A tyrosine, with its broad ring and polar tip, stood out in the largely helical, hydrophobic binding site of the target, a DUF1440 domain-containing protein from Actinomadura. The binder was an 80-residue minibinder. Every structure here was predicted, and every outcome came from comparing those predictions rather than from measurement.

Target sequence: MDRITRGLAAGAAGTTALNMVTYLDMAVRGRPASSTPEQSVEKLADVAGVDLGEGEKAENRKAGLGPMLGFGTGLGAGLLYGLLAGHRRFPRPVGAAVLTGLAMAGSSVPMTALGLTDPREWSASDWASDAVPHLAYGAVAALVYEALN

Starting binder: GPSTPEDRKEYRRRKKQEAILALVARNLEYEIIVLGLFIAVKKAKEAGDKEAAKRYARMLAEALAEQGKNVARLAKVLAQ

The binder's first helix made most of the starting contacts, running from the target's Leu148 past Thr16 to Tyr23, with the second helix alongside.

The first variant changed binder leucine 21 to tryptophan, valine 24 to phenylalanine and glutamine 67 to tyrosine. The predicted effect on binding was a large reduction. Leu21 had rested on the target's Met1 and Leu148, and Val24 on its Ala9, while Gln67 grazed its Thr16. No reliable pose remained, perhaps because three added aromatics crowded the interface.

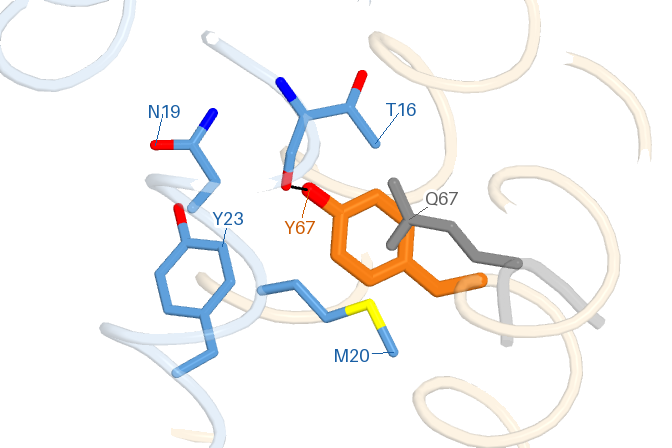
Glutamine 67 (gray) to tyrosine (orange), with target Thr16, Asn19, Met20 and Tyr23 in blue. Dashes in these pictures mark polar contacts in a single prediction; the text goes by what most predictions agree on, which may be fewer bonds.

With isoleucine 20 changed to phenylalanine, asparagine 27 to aspartate and glutamate 31 to valine, there was reason to expect far weaker binding. The first two had touched the target's Leu148 and Thr16, respectively, and Glu31 had hydrogen-bonded to its Thr16 and Asn19. Valine's side chain cannot make such bonds, but without a dependable pose the blame could not be divided.

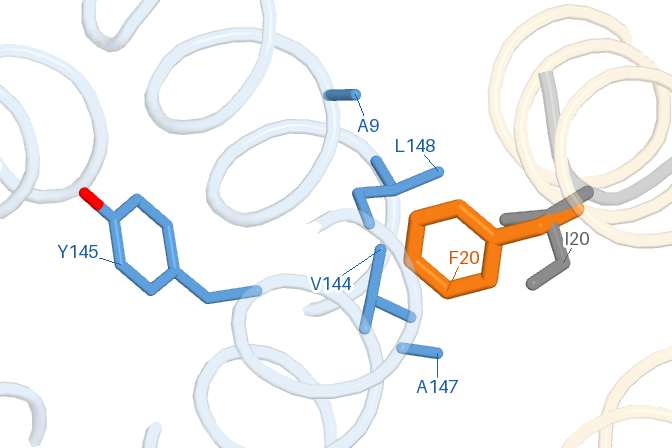
Isoleucine 20 to phenylalanine, overlaid on the earlier pose near target Ala147 and Leu148.

For glutamine 17 to methionine, valine 24 to methionine and asparagine 27 to serine, the prediction was, in short, much worse binding. Binder Gln17 had hydrogen-bonded to the backbone of target Ala147 and Leu148, a role methionine could not fill. The contacts with target Ala9 and Thr16 were also at stake, and no convincing complex emerged.

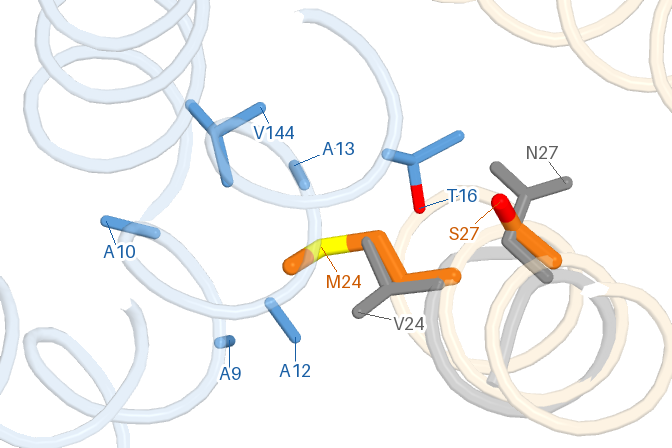
Valine 24 to methionine and asparagine 27 to serine, overlaid on the earlier pose near target Ala9 and Thr16.

The binder with only isoleucine 20 changed to methionine was expected to bind far less avidly than the start. It could no longer be placed with confidence. Isoleucine had sat against target Leu148, and its compact, branched shape may have suited that spot better than a longer, flexible chain.

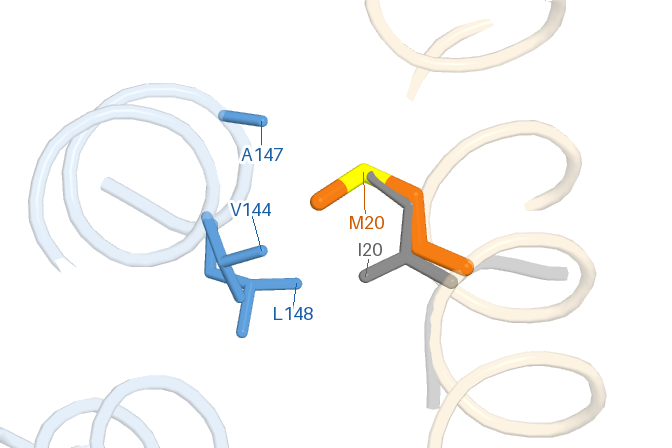
Isoleucine 20 to methionine, overlaid on the earlier pose near target Val144, Ala147 and Leu148.

Changing glutamate 31 to aspartate brought a large improvement in predicted affinity, making this the best design so far. The shorter side chain kept the hydrogen bond to target Thr16 and the contact with Phe71, gave up the bond to Asn19, and now nestled against Thr16. Binder Lys43 lost its contact with target Asn60. A closer fit around the threonine may have outweighed those losses.

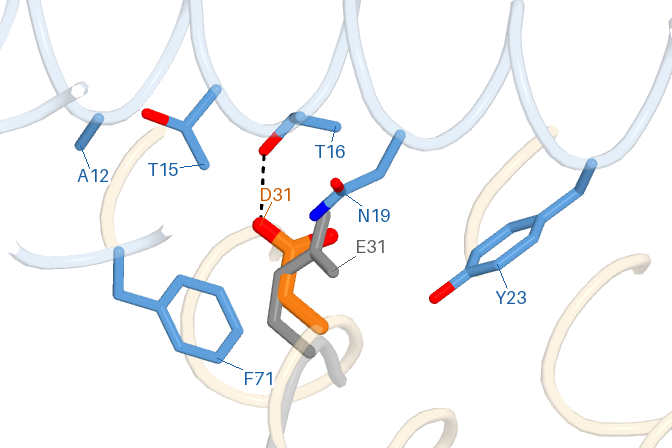
Glutamate 31 to aspartate, with target Thr16, Asn19 and Phe71.

After glutamine 17 went to aspartate, leucine 35 to tyrosine and leucine 78 to phenylalanine, the modelled hold was far looser than that of the Asp31 design, with no trustworthy pose. Aspartate could not donate glutamine's hydrogen bond to the target's Ala147 backbone, and the rings may have fitted poorly where the leucines had met its Pro67 and Val144.

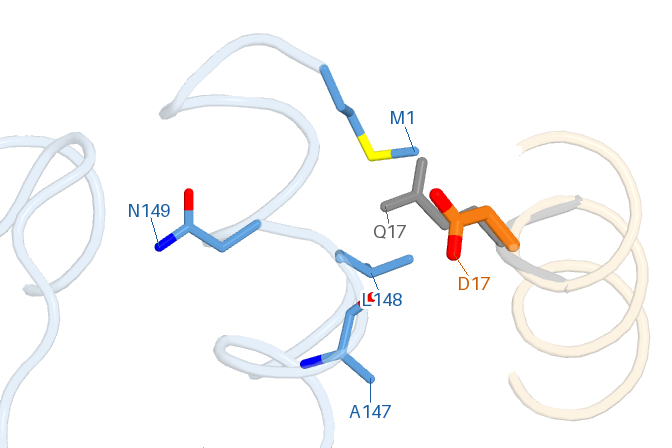
Glutamine 17 to aspartate, overlaid on the earlier pose near target Ala147, Leu148 and Asn149.

The computed effect of arginine 13 to phenylalanine, aspartate 31 to glutamate and leucine 78 to serine was a reduction in binding. Position 13 lost its hydrogen bond to the target's Asn149 backbone, and Gln17 its bond to target Ala147. Glu31 bonded to target Asn19 and Tyr23 instead of Thr16, while Ser78 touched target Leu143 and Val144. Any of these shifts could have contributed.

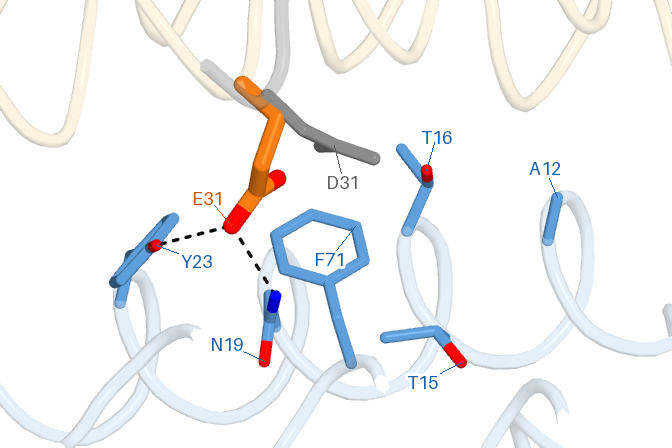
Aspartate 31 to glutamate, with target Thr16, Asn19, Tyr23 and Phe71.

Changing phenylalanine 38 to methionine and leucine 64 to glutamine gave reason to expect stronger binding, and both were carried forward. In the Asp31 design, Phe38 had only brushed target Met26, while Leu64 on the second helix covered target Tyr23. Now Met38 lay against that tyrosine and Gln64 hardly reached it. Flexible methionine may have followed the ring better, though neither replacement was tested alone.

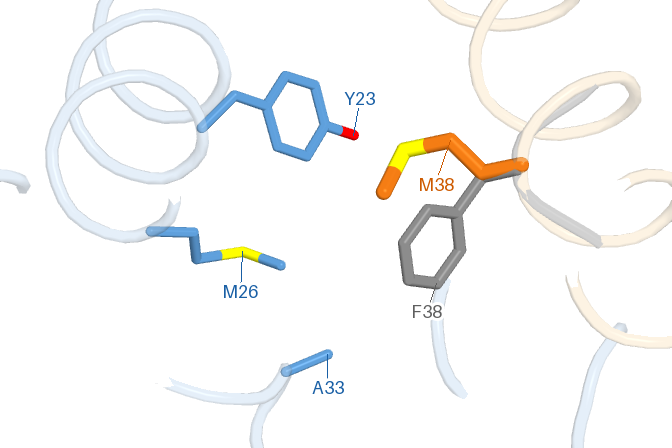
Phenylalanine 38 to methionine, with target Tyr23, Met26 and Ala33.

For valine 34 to isoleucine, the short answer was no predicted change, so valine stayed. Despite its extra carbon, isoleucine only skimmed target Tyr23, against which valine had packed. That contact apparently had some slack.

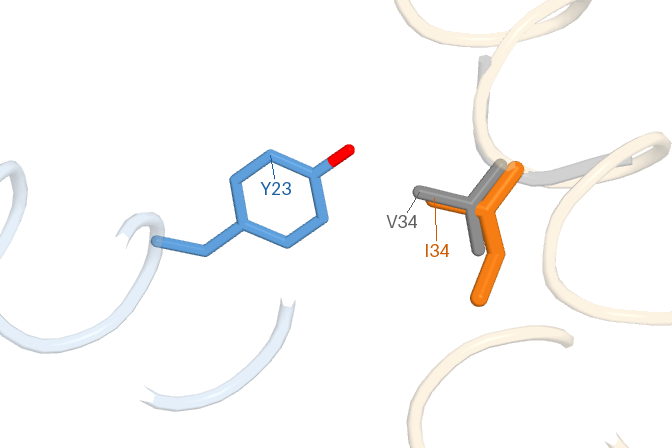
Valine 34 to isoleucine, beside target Tyr23.

The variant changing valine 24 to glutamate was predicted to bind much less avidly than the best design so far. Valine had fitted against the target's Ala9 and Ala13, whose methyl groups offer nothing to compensate a buried charge. That mismatch probably explained the lack of a credible pose.

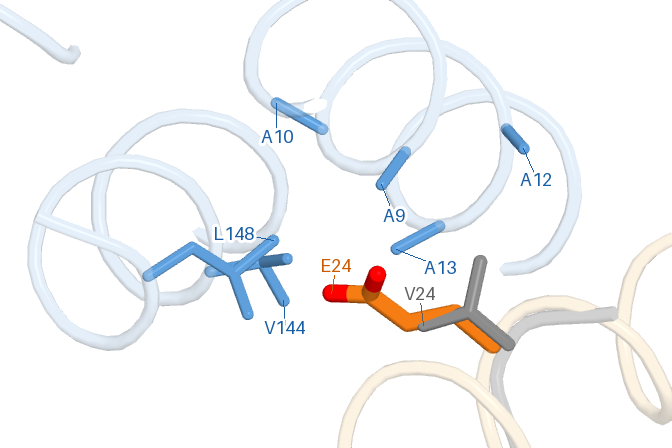
Valine 24 to glutamate, overlaid on the earlier pose near target Ala9, Ala12 and Ala13.

Taking leucine 21 to alanine, aspartate 31 to glutamine and leucine 78 to isoleucine produced a steep decline in computed affinity. The replacements trimmed the side chain facing target Met1 and Leu148, lengthened the partner of its Thr16, and reshaped the one on its Val144. The new pose was too uncertain to show which mattered.

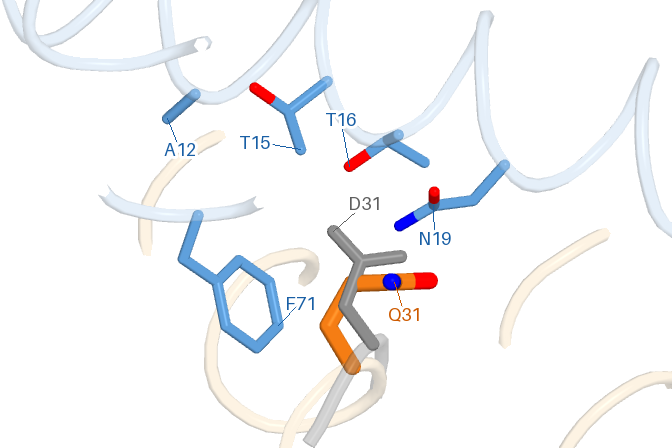
Aspartate 31 to glutamine, with target Thr16, Asn19 and Phe71.

After binder valine 71 was changed to tyrosine, the predicted grip was looser. This second-helix position kept its contact with target Met20 and now reached Ala17, hydrogen-bonding to its backbone. Meanwhile, binder Asp31 switched its hydrogen bond from target Thr16 to Asn19. The large ring may have gained local contacts at the cost of shifting the centre of the interface.

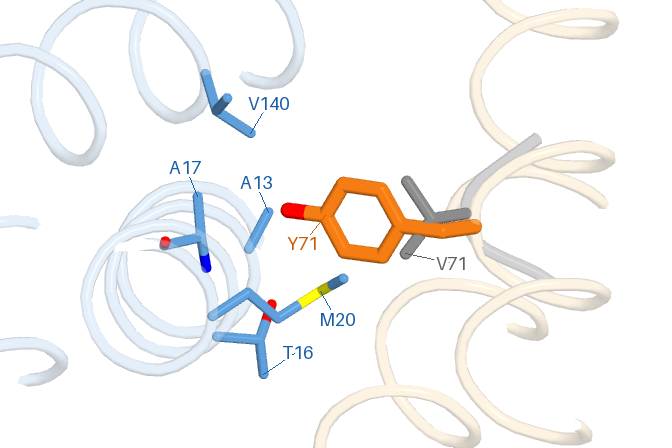
Valine 71 to tyrosine, with target Thr16, Ala17 and Met20.

The combined effect of glutamine 17 to methionine, isoleucine 32 to leucine and methionine 38 to tryptophan was a large drop in predicted binding, leaving no settled pose. Ile32 had only grazed target Phe71, so likelier causes were the loss of Gln17's bonds to the target backbone or tryptophan's bulk beside target Tyr23.

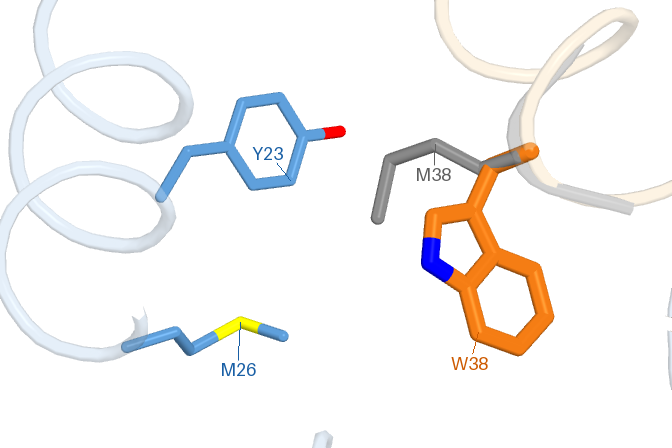
Methionine 38 to tryptophan, overlaid on the earlier pose near target Tyr23 and Met26.

Glutamate 51 to alanine was expected to make binding neither stronger nor weaker, and was not kept. Neither side chain at this second-helix position touched the target consistently. Binder Leu28 lost its contact with target Phe71, at no evident cost.

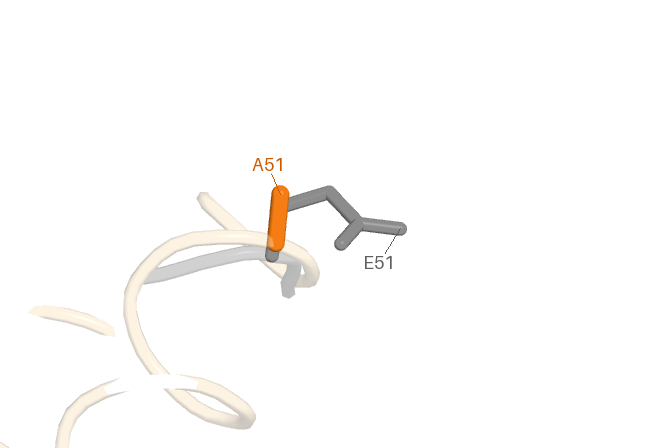
Glutamate 51 to alanine, with no target residue near enough to draw.

For leucine 28 to phenylalanine, leucine 35 to alanine and alanine 75 to phenylalanine, the forecast was better binding, and all three entered the best design so far. Where Leu28 had touched only target Phe71, Phe28 also reached its Ala12, Thr15 and Leu75. Ala35 still met target Pro67, and Phe75 gave the second helix a new contact with target Val140. Binder Gln17 added a bond to the target's Asn149 backbone. Broader hydrophobic coverage was a plausible explanation, but the credit belonged to the group.

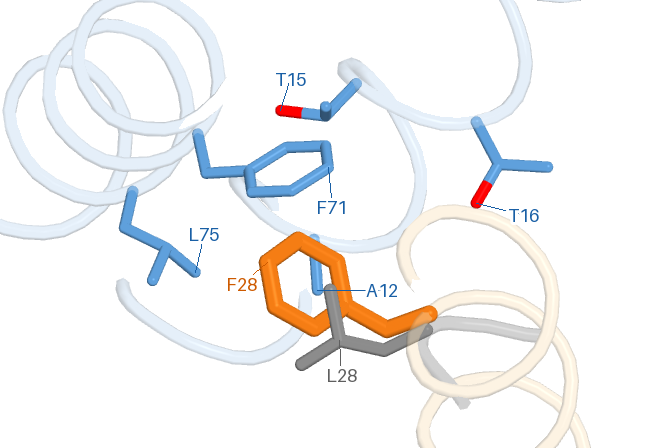
Leucine 28 to phenylalanine, with target Ala12, Thr15, Phe71 and Leu75.

A binder changing asparagine 27 to leucine and aspartate 31 to glutamate was predicted to bind about as avidly as the best design so far, and was set aside. Leu27 stayed on target Thr16, while Glu31 touched that threonine but hydrogen-bonded to target Asn19. Aspartate's earlier advantage may therefore have depended on its neighbours, or leucine may have offset its loss.

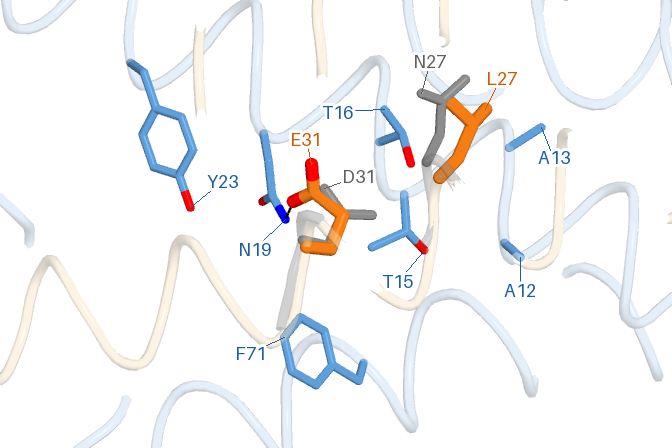
Asparagine 27 to leucine and aspartate 31 to glutamate, with target Thr16, Asn19 and Phe71.

Lysine 43 to threonine registered no real change in computed affinity, and lysine was retained. It had formed a salt bridge with target Glu56 and a hydrogen bond to Asn60, whereas threonine made no lasting contact. Polar pairs at an interface's edge compete with water, which may be why these counted for little.

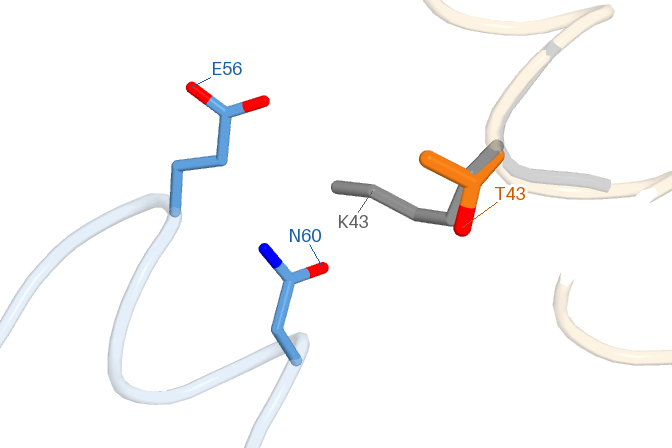
Lysine 43 to threonine, with target Glu56 and Asn60.

After isoleucine 39 was changed to valine, the modelled binder held on about as tightly as before, and isoleucine remained. Both side chains rested on target Ala63, suggesting that the extra carbon was dispensable.

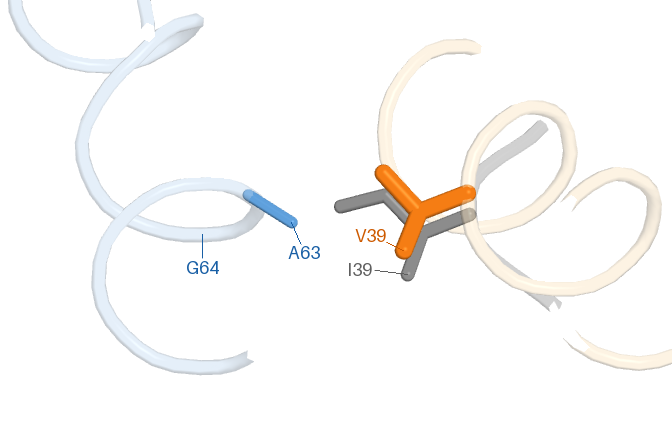
Isoleucine 39 to valine, with target Ala63 and Gly64.

The predicted effect of arginine 13 to lysine with valine 71 to serine was neutral, and neither was adopted. Lysine preserved the hydrogen bond to the target's Asn149 backbone, although binder Gln17 lost its own. Serine only brushed target Thr16 and Met20, so position 71 seemed to tolerate shrinking better than enlargement to tyrosine.

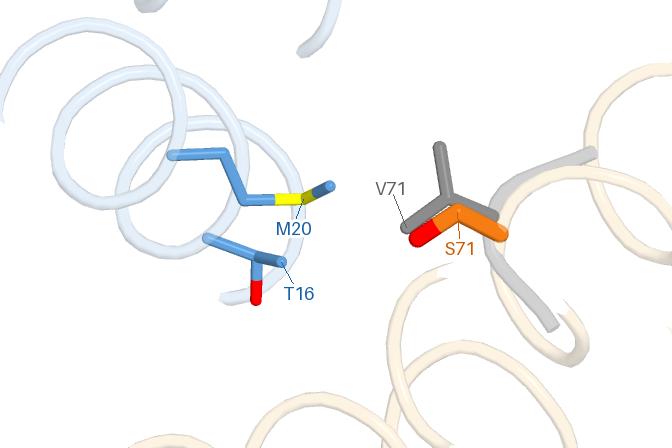
Valine 71 to serine, with target Thr16 and Met20.

The best design overall carried Phe28, Asp31, Ala35, Met38, Gln64 and Phe75. Its interface was confidently modelled, and its predicted binding was far better than that of the start.

Final binder: GPSTPEDRKEYRRRKKQEAILALVARNFEYDIIVAGLMIAVKKAKEAGDKEAAKRYARMLAEAQAEQGKNVARLFKVLAQ

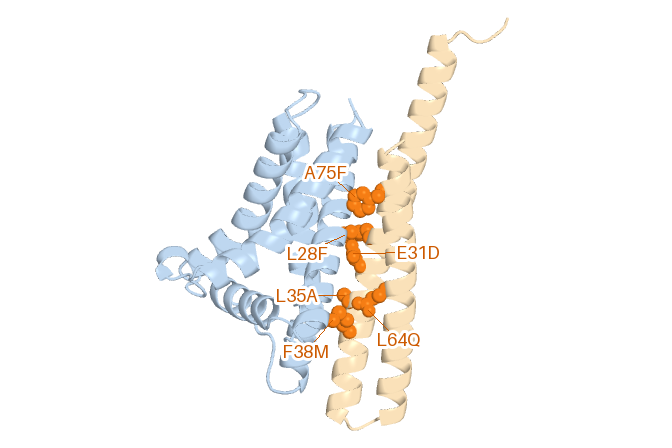
The final complex, with the target pale blue, the binder pale orange and side chains that differ from the start as orange spheres.

The predictions favored a mostly hydrophobic first helix with a few well-placed polar groups. At its centre, binder Asp31 hydrogen-bonded to target Thr16 and gave the only gain traced to a single replacement, although glutamate was tolerated in a later variant with Leu27. Near one end, hydrogen-bond donors at binder positions 13 and 17 met the target's C-terminal backbone, while branched hydrophobic residues at 20, 21 and 24 covered its Leu148 and alanine patch. As parts of combined replacements, the predictions also favored aromatic rings at 28 and 75, facing target Phe71 and Val140, a small residue at 35 against target Pro67, and methionine at 38 on target Tyr23 with glutamine at 64.

Binder positions 34, 39, 43 and 51 were indifferent to the replacements tried. The predictions argued against a negative charge at 24, methionine at 20 and tyrosine at 71, and, less certainly, against giving up glutamine at 17, which was only ever replaced alongside other residues.